A phenylalanine on a target helix, beside an open β-strand edge, is the landmark of this site on a putative pterin-4-alpha-carbinolamine dehydratase from Alphaproteobacteria. Against it sits a 69-residue minibinder. All structures here, and the effect of every swap, are inferred from computation rather than measured.

Target sequence: MIFSGKKCVPCDGGLLPLTKNEAESFMENIPGWDLSSDGDKISRRFEFNDFVASLEFVNCLGSLAEEEGHHPDISFGWGYARVEFITHAINGLHENDFIMAFKTNMLFKEG

Starting binder: MNFEIRLSFDDSLPEPPATISDDRGDPWYILAADGTLTEADSDPRPDPSDLEIALAAARDFFARVLRPR

Here is the predicted structure of the unmutated complex.
Amino acid sequence: MIFSGKKCVPCDGGLLPLTKNEAESFMENIPGWDLSSDGDKISRRFEFNDFVASLEFVNCLGSLAEEEGHHPDISFGWGYARVEFITHAINGLHENDFIMAFKTNMLFKEG
Amino acid sequence: MNFEIRLSFDDSLPEPPATISDDRGDPWYILAADGTLTEADSDPRPDPSDLEIALAAARDFFARVLRPR
């Protein structure tokens, strides 16, 4: 619930990324996501029944990302979408990545 | 049904905005946000209906998400 109601903020490129330990503590708030071995990105694969469902999810996620000003990399096809967050300005993780992952989970559950 | 669309939003990277590939990651086409379609350096042989579906999906995404103002 730490991320419920939070909004992404502009990231100052002069900030250090979250440490792996800090990132690990945030992972409990985003079930289903994987932390990379280097601790610099998070990702999750979502499953759907068909291409239309995966496309609609991707479009909704894209709109959310535009609204928040923080965007994922997305790969998708028939019945799946893989979503990856990293804050490129700091080459690592920022709280925004976790806020977006939390909101992405909510999109999937509501859809 | 044997295709993947990859979307990259980060303007600080030189990667193309949408890459359309087979399900093994071999690229067929690159679609820029401005609508420019470029054939990748592979020898793509996609099913025409799969390609049409993938391109339509990528174009729809750009129109919905990257709407010019």

That phenylalanine is target Phe51, touched by binder Phe3, Ile53 and Ala57. The binder's first strand pairs with target Ile74 and Phe76, while its helix lies along target residues 55 to 62. Each mutant is built on and compared with the incumbent, the best design so far.

The predicted affinity conferred by Leu7→Met/Phe9→Tyr/Arg64→His trails far behind that of the starting design. Binder Leu7 normally rests on target Phe76, Phe9 lies against target His71 and Pro72, and Arg64 only grazes target Asn59. The mutant has no reliable bound pose. A more flexible chain at 7 or an added hydroxyl at 9 could disturb packing, but neither is isolated.

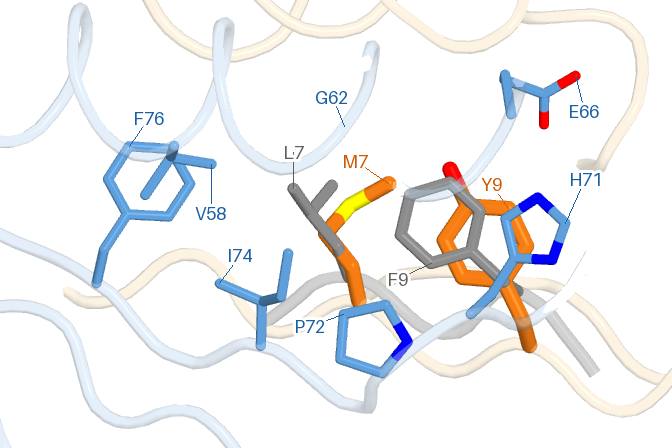
Leu7→Met/Phe9→Tyr near target His71, Pro72 and Phe76, with old side chains gray, new ones orange and target residues blue. These views use one predicted model apiece and draw its polar contacts as dashes; the description keeps to bonds found in a majority of the models.

For Met1→Gln/Phe3→Ile, the computation gives much weaker binding. Binder Met1 has no settled contact to lose, whereas Phe3 leans on target Phe51. The mutant cannot be placed with confidence, so I can only infer that a β-branched isoleucine is a poor substitute for ring-against-ring packing.

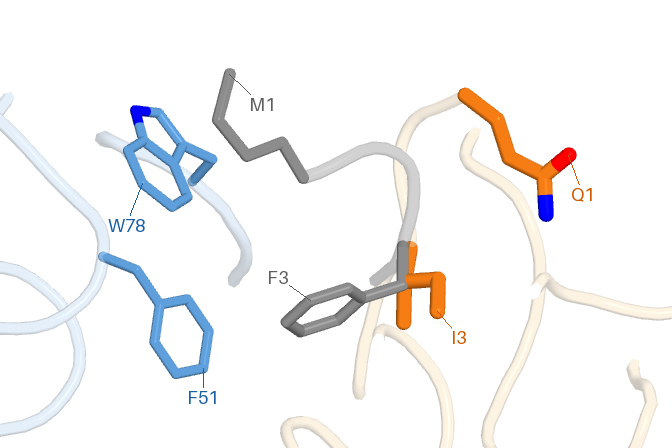
Met1→Gln/Phe3→Ile beside target Phe51 and Trp78.

With the incumbent as the baseline, Met1→Tyr/Phe3→Met sharply lowers predicted affinity. Again no dependable complex emerges. Methionine is hydrophobic and pliable but offers target Phe51 no flat face, and a ring at binder position 1 does not rescue this pair.

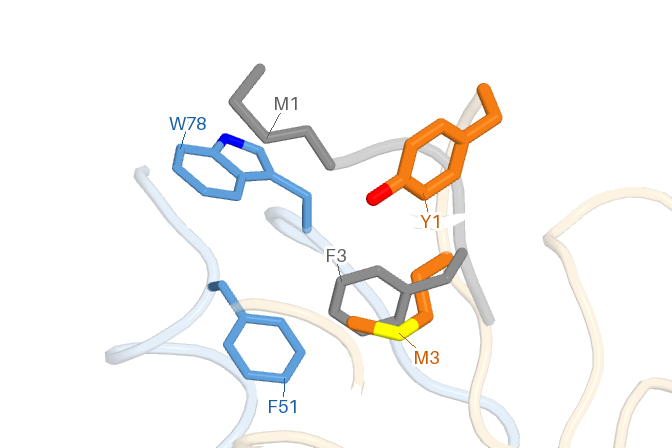
Met1→Tyr/Phe3→Met beside target Phe51 and Trp78.

In the Phe9→Leu/Asp10→His mutant, the modelled interaction is strengthened, and it becomes the incumbent. Binder Leu9 keeps the packing against target His71 and Pro72 and adds backbone hydrogen bonds to Pro72 and Asp73. Binder His10, like the aspartate, touches and hydrogen-bonds to target His88. Elsewhere, binder Ile5 reaches target Phe51, Asp11 bonds to target His71, and the Arg67 backbone bonds to target Glu66. Perhaps the smaller leucine lets the loop settle closer, though either swap could be responsible.

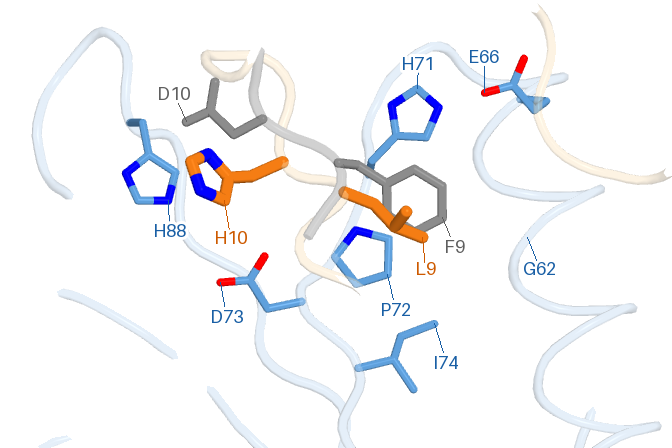
Phe9→Leu/Asp10→His with target His71, Pro72, Asp73 and His88.

Val65→Asn/Leu66→Phe/Arg67→Pro appears detrimental to predicted binding. Binder Asn65 stays on target Gly62 but trades valine's packing against Asn59 for hydrogen bonds to Ser63. Binder Phe66 still touches target Glu66, while Pro67, lacking an amide hydrogen, loses both the bond and the packing there. New contacts from binder His10 to target Asp73 and binder Arg64 to target Asn59 apparently do not compensate.

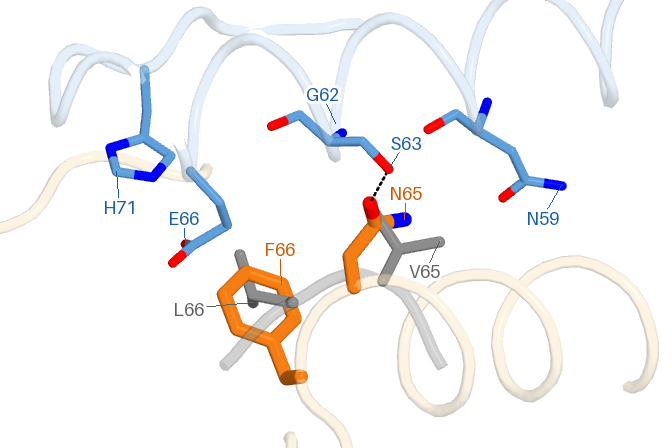
Val65→Asn/Leu66→Phe along target Asn59, Gly62, Ser63 and Glu66.

Modelling suggests that, upon Ile5→Tyr/Arg6→His, the binder loses much of its affinity. In the incumbent, Ile5 fits against target Phe51 and Phe76, and Arg6 forms a salt bridge with target Asp73. With no trustworthy pose to inspect, I suspect both swaps: tyrosine may crowd the rings, and histidine is short and mostly neutral.

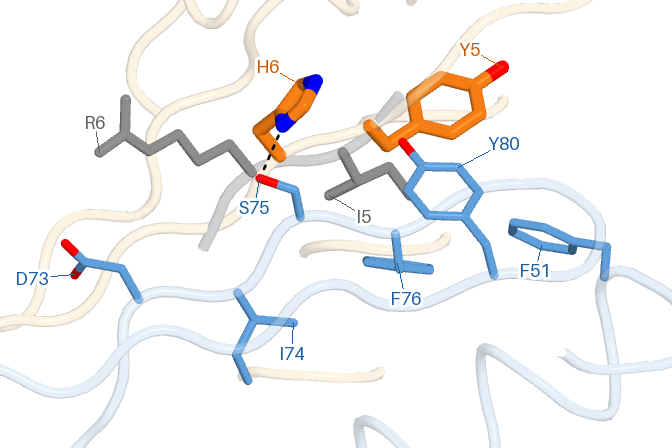
Ile5→Tyr/Arg6→His opposite target Phe51, Asp73 and Phe76.

The computed affinity conferred by Leu66→Lys/Arg67→Asn falls far below the incumbent's. Both binder positions let go of target Glu66, even though lysine carries the complementary charge. Binder Leu9 also loses its bond to target Asp73, and Val65 its contact with target Asn59. Binder Ser8 and His10 pick up that aspartate and Arg64 that asparagine, seemingly a poor exchange.

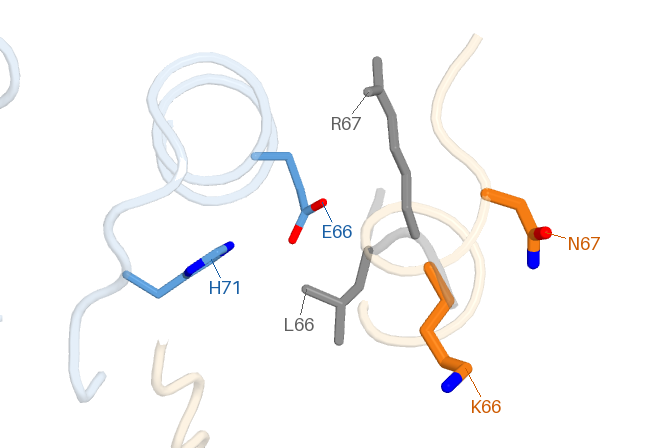
Leu66→Lys/Arg67→Asn near target Glu66 and His71.

For Phe61→Met/Arg67→Ser, computed binding is far weaker. Binder Phe61 covers target Val58, Asn59 and Gly62, where the glycine leaves a flat patch well suited to a ring. Methionine may cover it poorly, but Arg67's hold on target Glu66 is also at stake, and there is no convincing complex to tell these apart.

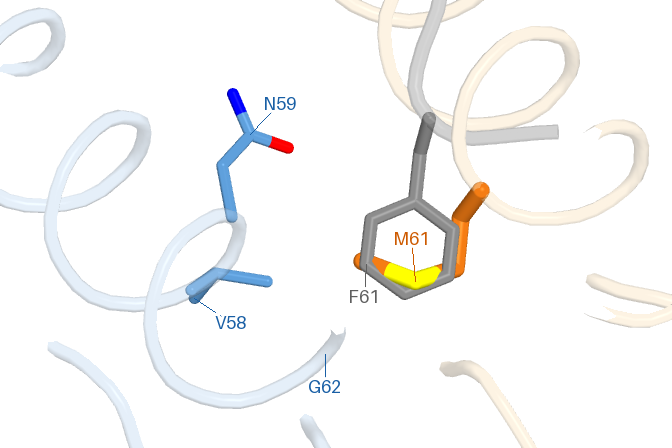
Phe61→Met over target Val58, Asn59 and Gly62.

Relative to the incumbent, His10→Gly/Val65→Ile/Leu66→Phe greatly lowers expected affinity. The binder's placement becomes uncertain. Positions 65 and 66, previously against the target helix, remain hydrophobic, whereas glycine removes the side chain that meets target His88 and may loosen the loop. That makes glycine my leading suspect, though it is not tested alone.

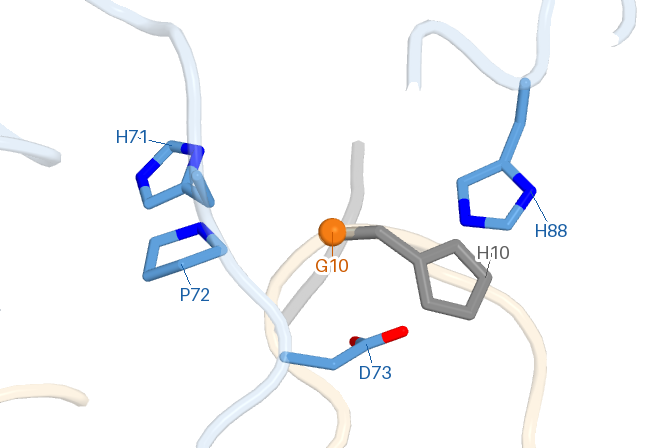
His10→Gly near target His71, Asp73 and His88.

In the Arg67→Asn/Arg69→Leu mutant, the predicted interaction is severely weakened. Binder Asn67 gives up target Glu66, and Leu69 loses the arginine's faint touch on target Glu66 and His71. Binder Arg64 gains target Asn59, but Leu9 again loses its bond to target Asp73. Both Asn67 mutants share this pattern, which points toward position 67.

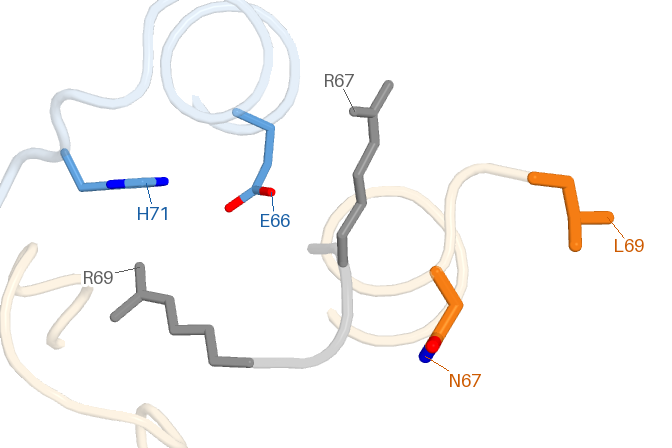
Arg67→Asn/Arg69→Leu near target Glu66 and His71.

Phe3→Leu/Leu66→Val appears highly detrimental to modelled binding. No well-defined pose remains. Valine shortens the side chain that rests on target Glu66, and leucine is another aliphatic replacement for the ring facing target Phe51. Hydrophobicity alone seems insufficient at binder position 3.

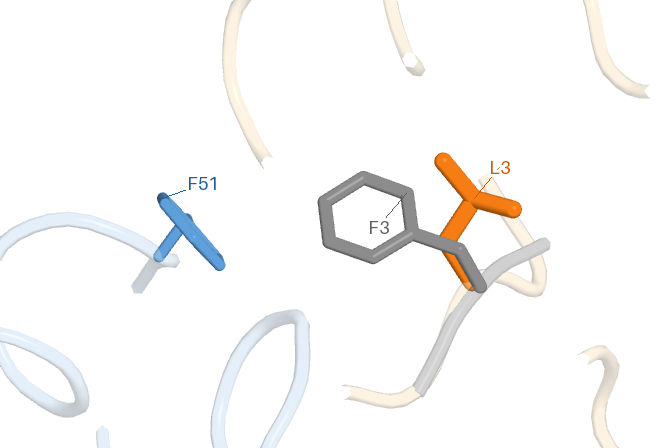
Phe3→Leu beside target Phe51.

Modelling suggests that Ile5→Trp/Arg69→Leu costs the binder a great deal of affinity. The mutant finds no secure seat on the target. Binder Arg69 is only marginally engaged beforehand, so the likelier cause is the bulky indole where Ile5 meets target Phe51 and Phe76, echoing the tyrosine result.

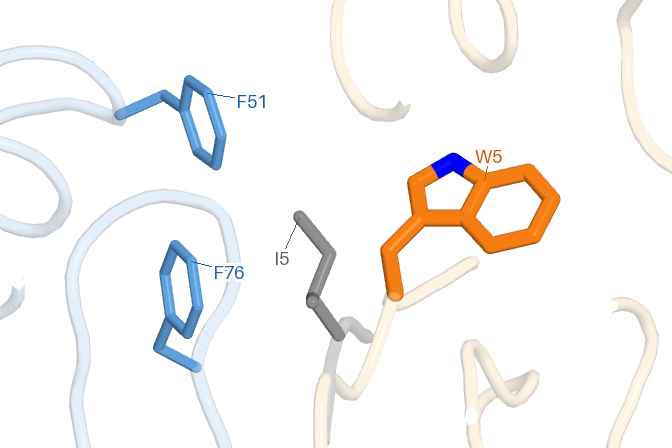
Ile5→Trp, laid onto the earlier design's pose, with target Phe51 and Phe76.

The predicted affinity conferred by His10→Asp/Pro17→Arg/Val65→Ile exceeds the incumbent's, and all three swaps carry forward. Binder Ile65 covers target Asn59 and Gly62 as valine does, with a little more hydrocarbon, and Leu7 gains packing against target Ile74. Yet binder Asp10, though still touching target His88, loses the hydrogen bond and sits near the like-charged target Asp73. Binder Leu9 loses its bond to target Pro72, and position 17 has no lasting contact before or after. These contacts do not readily explain the gain, but Ile65 is evidently acceptable here.

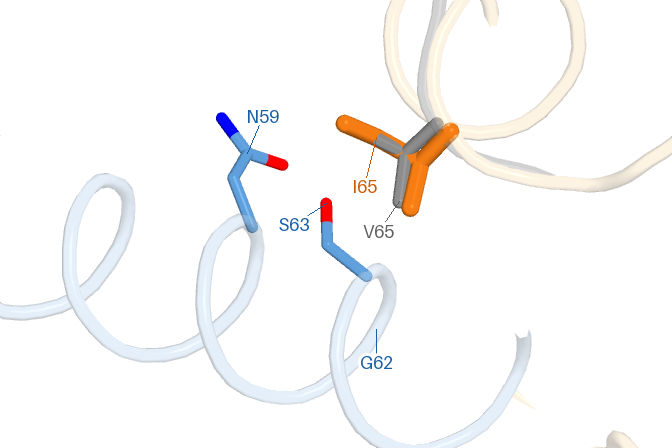
Val65→Ile against target Asn59, Gly62 and Ser63.

For Phe3→Tyr/Glu4→Asp, the computation returns far weaker binding. Both swaps look conservative, yet the bound arrangement is no longer clear. Binder Glu4 lies across target Ser75 and Tyr80 and hydrogen-bonds to the latter, a reach aspartate may lack. Alternatively, the new hydroxyl may be unwelcome beside target Phe51.

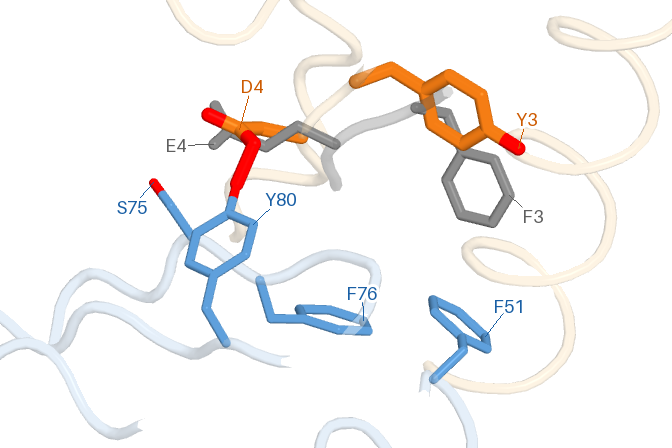
Phe3→Tyr/Glu4→Asp with target Phe51, Ser75 and Tyr80.

Taking the incumbent as the baseline, Ile5→Leu/Asp22→Asn raises predicted affinity, and this mutant takes over. Binder Leu5 keeps the backbone bond and packing with target Phe76 but no longer touches Phe51, and binder Leu7 loses its packing against target Ile74. Position 22 makes no consistent contact in either form. Leucine's shape or the removed charge might help; the contacts do not say why.

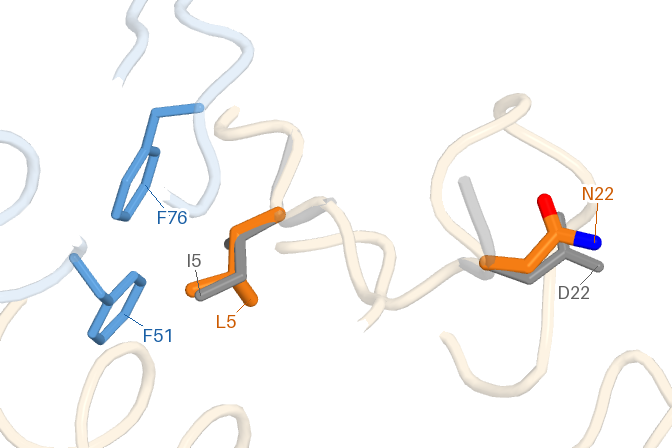
Ile5→Leu/Asp22→Asn, shown with target Phe51 and Phe76.

In the Glu4→Leu/Phe61→Leu mutant, the computed interaction is drastically weakened. No credible docking remains. Leucine at binder position 4 cannot make the side-chain hydrogen bond to target Tyr80, and at 61 it offers less surface to target Val58, Asn59 and Gly62. Either loss could matter.

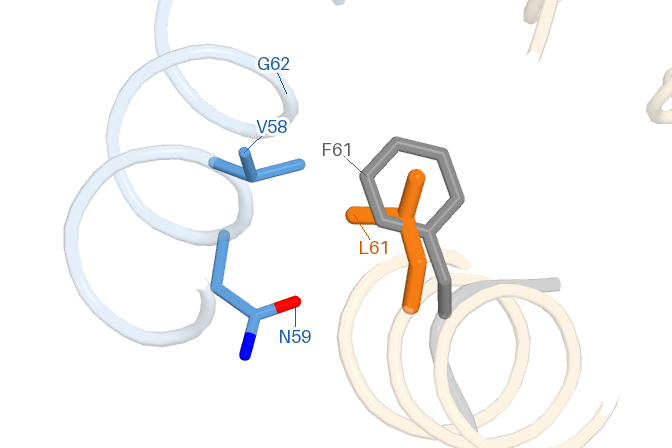
Phe61→Leu over target Val58, Asn59 and Gly62.

Ser12→Leu/Ile65→Lys appears detrimental to predicted binding. Binder Leu12 rests against target His88, which serine only brushes, while Leu5 picks up target Phe51 and Leu7 regains packing with target Ile74. Binder Lys65 keeps target Gly62 but leaves Asn59 to touch and hydrogen-bond to Ser63, and binder Arg67 stops packing against target Glu66. As with Asn65, a polar bond may not repay lost hydrophobic cover.

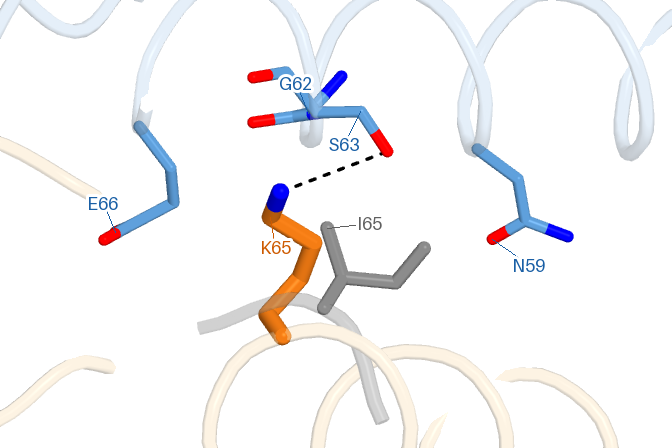
Ile65→Lys along target Asn59, Gly62, Ser63 and Glu66.

The best design of the series is therefore the one completed by Ile5→Leu/Asp22→Asn. It also carries Phe9→Leu/Pro17→Arg/Val65→Ile, with position 10 back at aspartate. Its interface is confidently modelled, and it is predicted to bind far better than the start.

Final binder: MNFELRLSLDDSLPEPRATISNDRGDPWYILAADGTLTEADSDPRPDPSDLEIALAAARDFFARILRPR

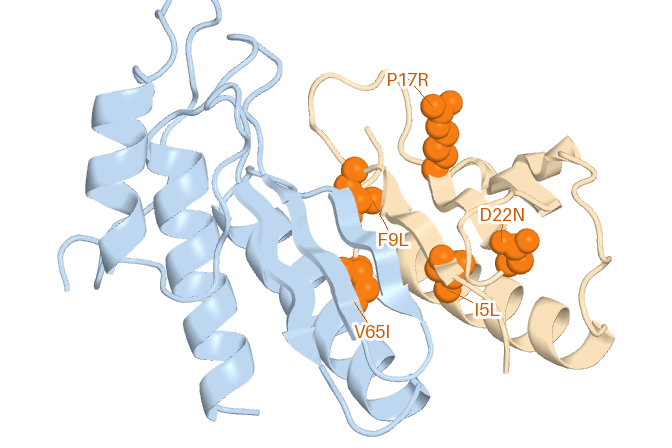
The final complex, with the target pale blue, the binder pale orange and side chains that differ from the start as orange spheres.

The predictions favor a binder that pairs its strand with target Ile74 and Phe76 and packs hydrophobic side chains alongside, although every preference is inferred from combined swaps. On the binder strand, that means medium aliphatic residues at 5 and 7, leucines in the best design, with Glu4 reaching target Tyr80 and Arg6 pairing with target Asp73. Phenylalanine is favored at binder position 3, against target Phe51, and at 61, over target Gly62.

In the loop after the strand, the models favor binder Leu9 against target His71 and aspartate or histidine at 10 against target His88. Near the binder's C-terminus, they favor isoleucine or valine at 65, with Leu66 and Arg67 holding target Glu66, the arginine through a salt bridge in the final model. The binder changes to avoid are large aromatics at 5, glycine at 10, polar residues at 65, and replacement of Phe3, Glu4, Phe61 or Arg67.